Interviewer: What surface does this minibinder cover?

Designer: A largely helical face of a regulatory domain protein from Caldicellulosiruptor, with hydrophobic side chains, charged residues and adjoining loops. All structures and outcomes here are computed predictions, untested by experiment.

Interviewer: The target sequence is: MKKIELLKQDMDKVIKEIFMIAIDILGGPKKLVEYKRLTWLASLMEAIFVIYLHNEENKSADEIAEFLGISSQTAKTILQSKPEYAQMKLENSESSEKTHIAGGIAKIAYKKWKEENEKGSMAV

The two-helix binder starts as: KKKKKKKKKKKKKRKILIKYMIEMFKEFKQYLEKRLKYVEERIKKGGGSKELKEYKKVLKSFIKELKEMIEELEKLLNQ

A model of the two together, with the target as the first chain:
């Protein structure tokens, strides 16, 4: 297995797991195609990295921005996203609540991953 | 000078992230392709339910769009 030198081996596995949970939150292949959500996948991956680095590696927004090569404002906006508002926006596009949607979805996926990681050997 | 050097470093790190995304999305595409083959074999053997045939169509569409997204990311990597 070849790994990217920028990432730890265990980080690579976790990012992939969180991403798959986020795909399920977005409604899987059918909803992704039907609602043209595929253009979000890069933003979603970026947001997952931001949330992971903040919560698991204790990096600040500025440190995350330097590590990923994104703006500090982008990292801050993702960290400030509201998962409840992102969920509402997915269910109702007319929602007036404003938040970074990919960031909110990444937080929901991260929380679910954290819960599954804590369940022990019966996590299926 | 300092601003230009920081912008160049930031662009280089951004390309590393894009490369990682491409690799992950290619792995996901391979998983979906294996799934599609399995579904096609089941349809061939048993004629397939309406639901199974619909799932086949969804998988094909998703794989096509994912390939296009990977190609766009590869273009960004080479800019």
């Amino acid at each position: 297995m070849k790994k990217i030198e920028l990432l730890k081996q265990d980080m690579d596995k976790v990012i992939k797991e969180i991403f798959m949970i986020a795909i399920d939150i977005l409604g899987g292949p059918k909803k992704l195609v039907e609602y043209k959500r595929l253009t979000w996948l890069a933003s979603l991956m970026e947001a997952i990295f931001v949330i992971y680095l903040h919560n698991e590696e204790n990096k600040s927004a500025d440190e995350i921005a330097e590590f990923l090569g994104i703006s500090s404002q982008t990292a801050k906006t993702i960290l400030q996203s509201k998962p409840e508002y992102a969920q509402m926006k997915l269910e109702n596009s007319e929602s007036s609540e404003k938040t970074h949607i990919a960031g909110g979805i990444a937080k929901i996926a991260y929380k679910k991953w954290k819960e599954e990681n804590e369940k022990g050997s019966m996590a299926v | 000078k300092k601003k230009k050097k920081k912008k160049k470093k930031k662009k280089k790190k951004r390309k590393i992230l894009i490369k990682y995304m491409i690799e992950m999305f290619k792995e996901f595409k391979q998983y979906l392709e294996k799934r599609l083959k399995y579904v096609e074999e089941r349809i061939k053997k048993g004629g397939g339910s309406k639901e199974l045939k619909e799932y086949k169509k969804v998988l094909k569409s998703f794989i096509k769009e994912l390939k296009e997204m990977i190609e766009e990311l590869e273009k960004l990597l080479n800019q």

The first candidate puts tyrosine in place of the binder's Lys9 and alanine in place of Arg14. What happens?

Designer: Lys9 has no steady contact, while Arg14 forms a salt bridge with target Glu46 and touches Ile70. The pair is predicted to destabilize the complex. No reliable binding pose emerges, perhaps because the bridge is lost.

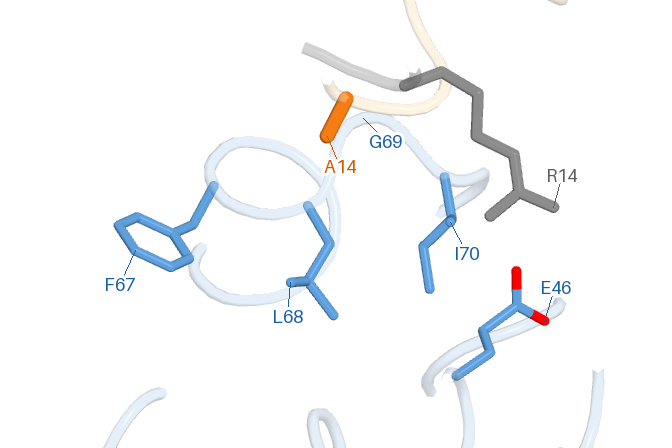
Alanine (new, orange) in place of Arg14 (old, gray), with target residues including Glu46 and Ile70 in blue. Only one of the repeated predictions is pictured each time, with dashes for its possible hydrogen bonds; some don't hold up in repeat predictions, and the text doesn't count them.

Interviewer: What about lysine in place of Glu27 and arginine in place of Leu66?

Designer: Glu27 pairs with target Lys16; Leu66 grazes target Leu38 and Leu41. Strong destabilization is predicted, with no dependable pose. Lysine may repel Lys16, and arginine brings charge to a nonpolar patch.

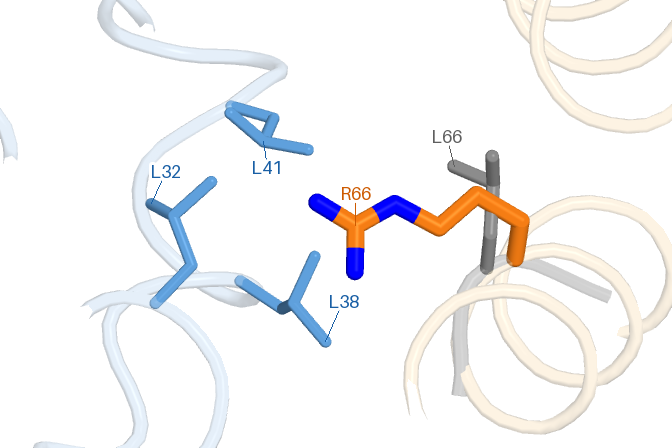
Arginine in place of Leu66, overlaid on the earlier pose near target Leu38 and Leu41.

Interviewer: Tyrosine in place of Phe25, with glutamate in place of Phe62?

Designer: Phe25 contacts target Phe19, Leu41, Ala42 and Met45; Phe62 covers target Pro29, Leu32, Val33 and Leu38. This is predicted to destabilize the complex. Placement becomes uncertain, plausibly because burying polar groups is costly.

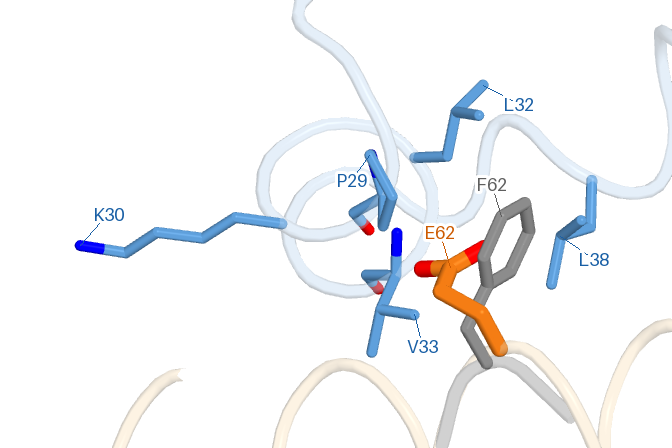
Glutamate in place of Phe62, overlaid on the earlier pose near target Pro29, Leu32 and Val33.

Interviewer: Alanine in place of Phe28, and proline in place of Leu66?

Designer: Phe28 rests on target Phe19 and Met20; Leu66 brushes the target's leucines. The predicted destabilization is large, leaving no clear pose. Alanine probably sacrifices packing, while proline may disrupt the second helix.

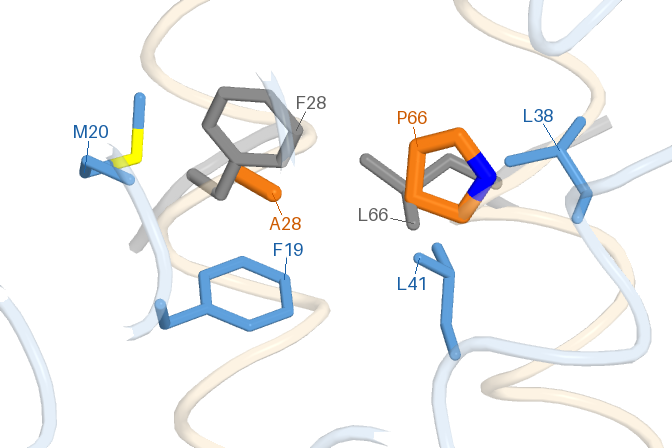
Alanine in place of Phe28 and proline in place of Leu66, overlaid on the earlier pose near target Phe19, Met20, Leu38 and Leu41.

Interviewer: Threonine in place of Phe25, plus phenylalanine in place of Met69?

Designer: Both old residues touch target Leu41, with Phe25 also covering its hydrophobic neighbors. The complex is predicted to be destabilized, its arrangement unresolved. Threonine may be too small and polar, though either mutation could be responsible.

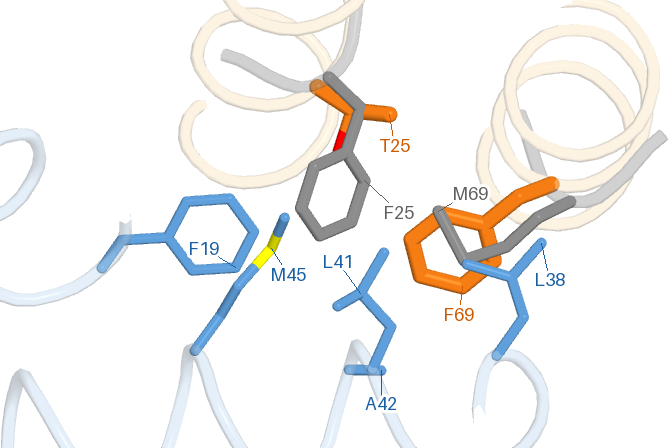
Threonine in place of Phe25 and phenylalanine in place of Met69, with target Phe19, Leu41 and Met45.

Interviewer: And arginine in place of Lys10?

Designer: Lys10 lies against target Gly69 and Ile70. Arginine is predicted to stabilize the complex, so this becomes the parent sequence, the basis for further mutations and comparisons. Arg10 touches only Gly69, and some packing elsewhere disappears, so the contacts don't explain the gain.

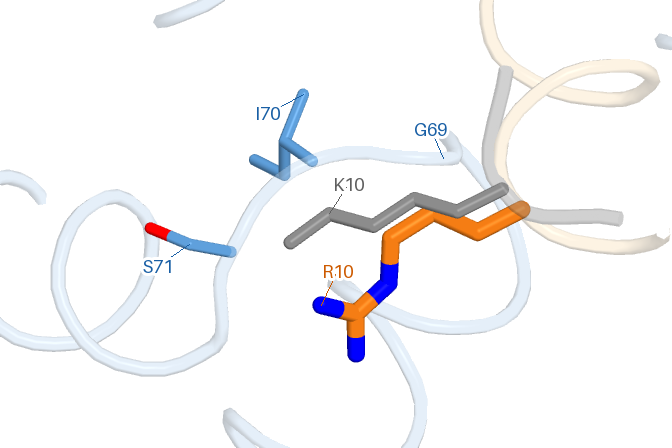
Arginine in place of Lys10, beside target Gly69, Ile70 and Ser71.

Interviewer: Aspartate in place of Lys13, with lysine in place of Arg14?

Designer: In this parent they touch target Phe67 and Gly69, respectively. The mutations are predicted to destabilize the complex greatly, with no trustworthy pose. Aspartate might repel target Glu66, Lys13's partner in the starting design.

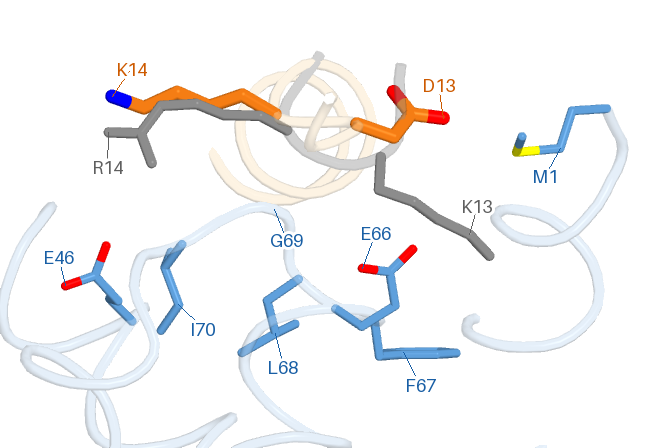
Aspartate in place of Lys13 and lysine in place of Arg14, near target Glu46, Glu66 and Phe67.

Interviewer: How about phenylalanine in place of Leu17 and lysine in place of Tyr31?

Designer: Leu17 meets target Leu6, Phe49 and Leu68; Tyr31 has no lasting contact. Stabilization is predicted, and both mutations join the parent sequence. Phe17 lies against target Glu46, Phe49 and Leu68, while Lys31 stays unengaged. The ring may fill the site better, though its effect isn't isolated.

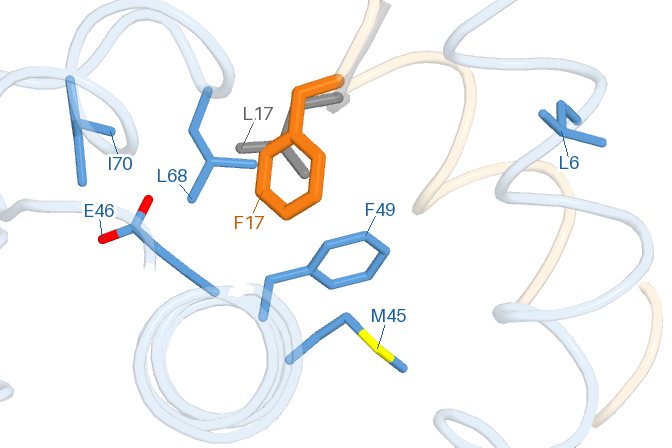
Phenylalanine in place of Leu17, among target Glu46, Phe49 and Leu68.

Interviewer: Glycine in place of Phe17?

Designer: That removes the ring from those same target residues, and is predicted to destabilize the complex severely. No convincing pose remains; glycine likely leaves a cavity and loosens the helix.

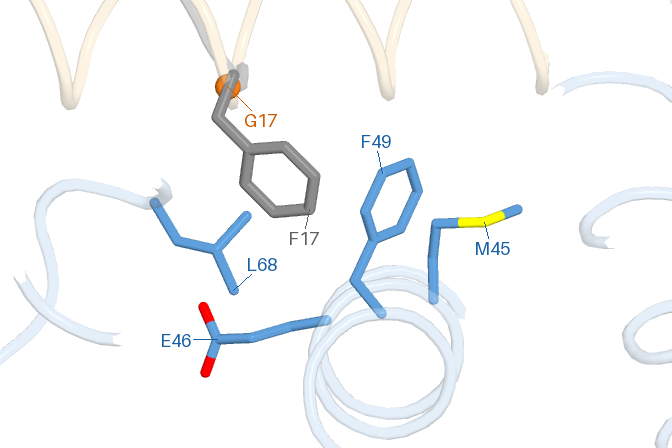
Glycine in place of Phe17, overlaid on the parent's pose near target Phe49 and Leu68.

Interviewer: Leucine in place of Glu54, and phenylalanine in place of Leu66?

Designer: The old residues just graze target Lys30 and Leu41, respectively. This candidate is predicted to destabilize the complex. Leu54 finds no steady partner and Phe66 packs against Leu41, so the contacts offer no clear cause.

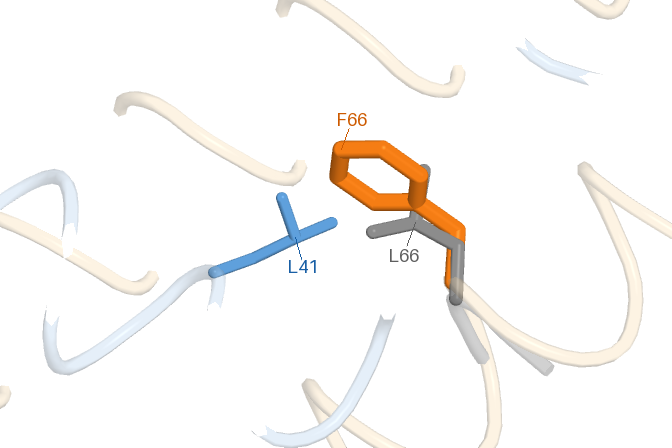
Phenylalanine in place of Leu66, beside target Leu41.

Interviewer: Tyrosine in place of Phe28, with asparagine in place of Glu65?

Designer: Phe28 touches target Phe19 and Met20, and Glu65 target Leu38. Together the mutations are predicted to stabilize the complex, and both carry forward. Those contacts persist, binder Leu66 gains target Leu38, and binder Met69 moves from target Leu41 to Leu38 and Thr39. The second helix may sit better.

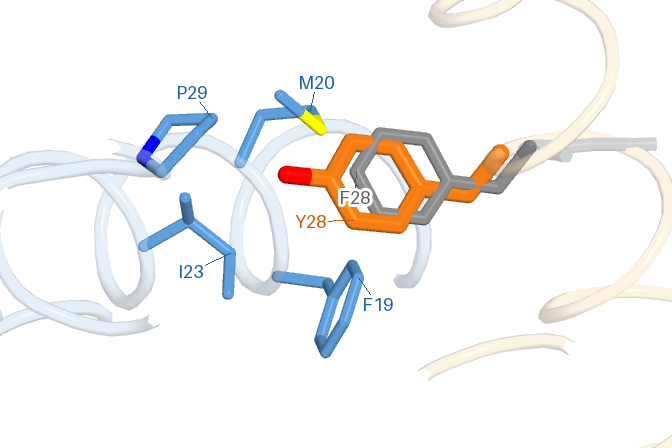
Tyrosine in place of Phe28, with target Phe19, Met20 and Ile23.

Interviewer: Histidine in place of Arg14, and lysine in place of Glu23?

Designer: Arg14 bridges to target Glu46 and touches Gly69 and Ile70; Glu23 has no regular partner. Predicted stability is about unchanged, so the parent stays. His14 keeps only Gly69, while Lys23 pairs with target Asp12 but approaches the target's positive Lys16. Gains and losses may cancel.

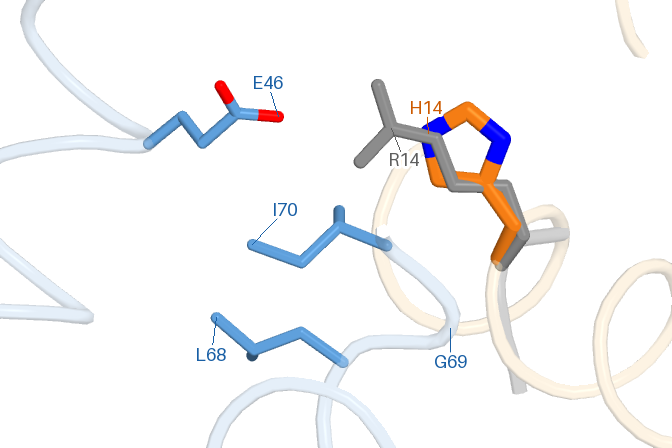
Histidine in place of Arg14, near target Glu46, Gly69 and Ile70.

Interviewer: Lysine in place of Glu23 again, now with valine in place of Met24?

Designer: Glu23 is unengaged, and Met24 contacts target Ile15, Lys16 and Met45. The pair is predicted to stabilize the complex and enters the parent sequence. Val24 meets target Lys16, Phe19 and Met45, and binder Phe17, Tyr20 and Tyr28 gain packing. Lys23 merely sits near Lys16's like charge, so closer seating around valine is a plausible but unproven explanation.

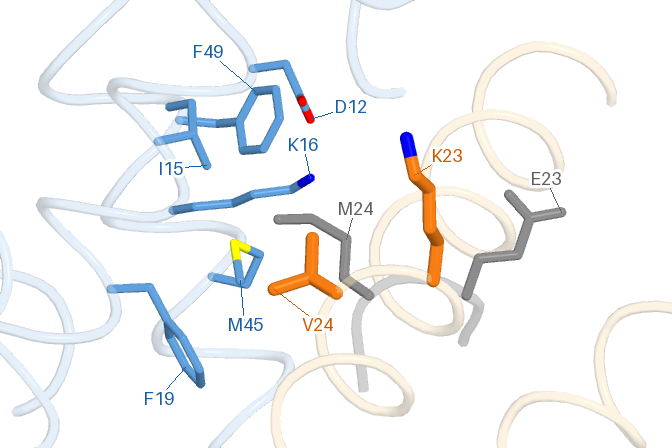
Valine in place of Met24 and lysine in place of Glu23, with target Lys16, Phe19 and Met45.

Interviewer: What does aspartate in place of Asn65 do?

Designer: Asn65 touches target Lys36 and Leu38 and hydrogen-bonds to the Lys36 backbone. Aspartate is predicted to destabilize the complex. It retains only Leu38, and other second-helix contacts fall away, probably because it cannot donate that hydrogen bond.

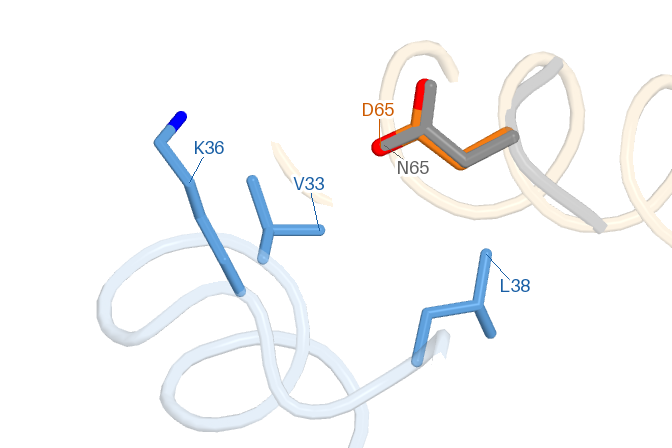
Aspartate in place of Asn65, beside target Lys36 and Leu38.

Interviewer: Alanine in place of both Ile16 and Phe62?

Designer: Ile16 now lacks a steady contact; Phe62 spans target Pro29, Leu32, Val33 and Leu38. Destabilization is predicted. Ala16 stays unengaged, Ala62 reaches only Pro29 and Leu32, and binder Asn65 loses its hydrogen bond, suggesting a looser hold on the target's loop.

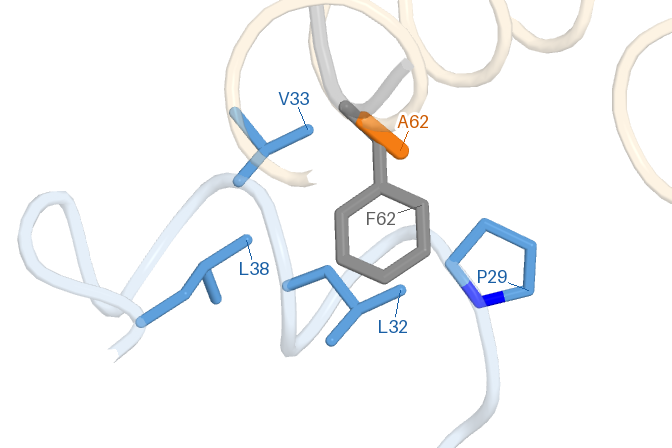
Alanine in place of Phe62, with target Pro29, Leu32, Val33 and Leu38.

Interviewer: Glutamate in place of Lys23, plus isoleucine in place of Val58?

Designer: Lys23 is near target Lys16, and Val58 touches target Pro29, Lys30 and Val33. Predicted stability holds level, and the parent is kept. Glu23 touches target Ile4 and Ile58 keeps valine's partners, but binder Asn65 loses its hydrogen bond, perhaps offsetting the relief from repulsion.

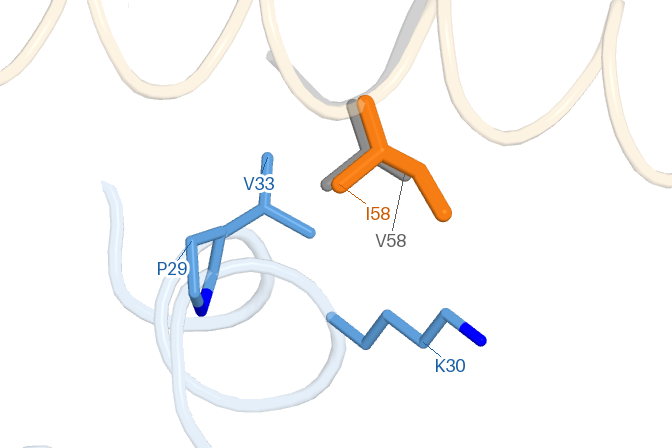
Isoleucine in place of Val58, beside target Pro29, Lys30 and Val33.

Interviewer: Alanine in place of Phe62, with phenylalanine in place of Met69?

Designer: Phe62 covers the target patch from Pro29 to Leu38; Met69 meets target Leu38, Thr39 and Leu41. Little change in stability is predicted, so neither is adopted. Ala62 again loses Val33 and Leu38, while Phe69 keeps methionine's partners. The new ring might compensate for the missing one.

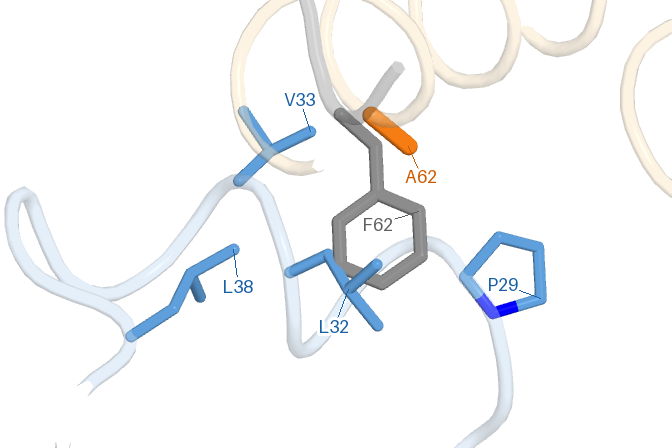
Alanine in place of Phe62, near target Pro29, Leu32, Val33 and Leu38.

Interviewer: Tryptophan in place of Arg10, and lysine in place of Tyr28?

Designer: Arg10 touches target Gly69 and now hydrogen-bonds to the Ile70 backbone; Tyr28 covers target Phe19, Met20 and Ile23. This is predicted to destabilize the complex sharply. No settled pose appears, possibly because both that bond and the aromatic packing are lost.

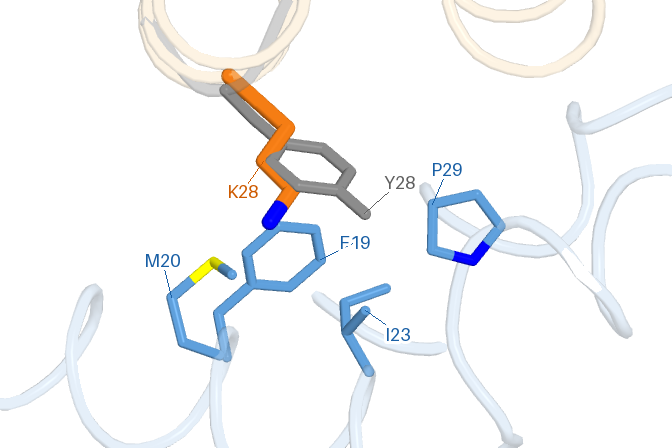
Lysine in place of Tyr28, overlaid on the parent's pose near target Phe19, Met20 and Ile23.

Interviewer: Glutamine in place of Glu27, with phenylalanine in place of Tyr28?

Designer: Glu27 forms a salt bridge with target Lys16, beside Tyr28's hydrophobic patch. A large destabilization is predicted. Gln27 only hydrogen-bonds to Lys16, Phe28 misses target Ile23, and binder Asn65 releases target Lys36. Weaker charge pairing and reduced packing may both contribute.

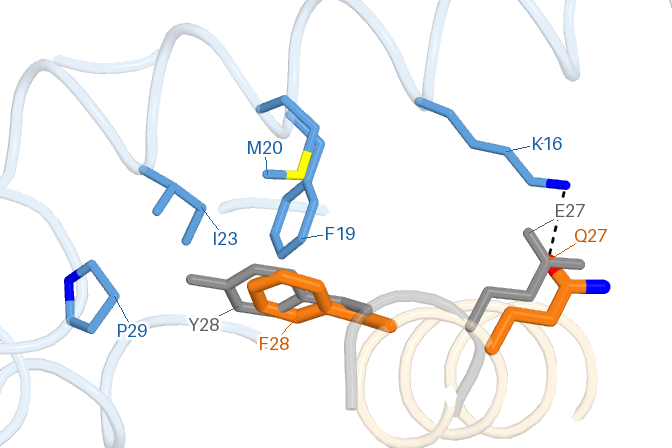
Phenylalanine in place of Tyr28 and glutamine in place of Glu27, with target Lys16, Phe19 and Ile23.

Interviewer: Which design comes out best?

Designer: The one carrying Arg10, Phe17, Lys23, Val24, Tyr28, Lys31 and Asn65. It is predicted to form a far more stable complex than the starting design, with a confidently modelled interface.

Its sequence is: KKKKKKKKKRKKKRKIFIKYMIKVFKEYKQKLEKRLKYVEERIKKGGGSKELKEYKKVLKSFIKNLKEMIEELEKLLNQ

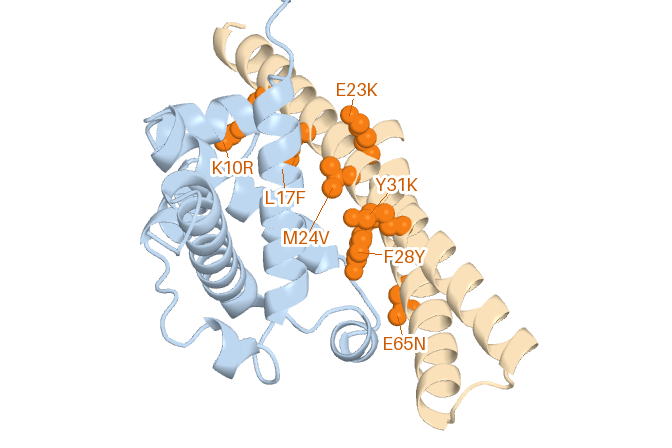
The final complex, with the target pale blue, the binder pale orange and the changed side chains as orange spheres.

Interviewer: So what does this target want from a binder?

Designer: The predictions favor a hydrophobic stripe along the binder's first helix: aromatic Phe17 against target Phe49 and Leu68, Met21, compact Val24 and Phe25 around target Met45, and Tyr28 over target Phe19, Met20 and Ile23. On the second helix, nonpolar Val58, Phe62, Leu66 and Met69 cover the target between Pro29 and Leu41, although alanine at 62 is tolerated alongside phenylalanine at 69.

Around that core, they favor matched polar partners: arginine at 10 by the target's Gly69 loop, Tyr20 bonding to target Asp12, an acid at 27 facing target Lys16, and a hydrogen-bond donor at 65 for the target's Lys36 backbone.

They disfavor glycine at 17 and aspartate at 65. With less certainty, since these mutations come in pairs, they also argue against polar groups at 25, charges at 28, 62 or 66, proline in the second helix, and losing the negative charge at 27.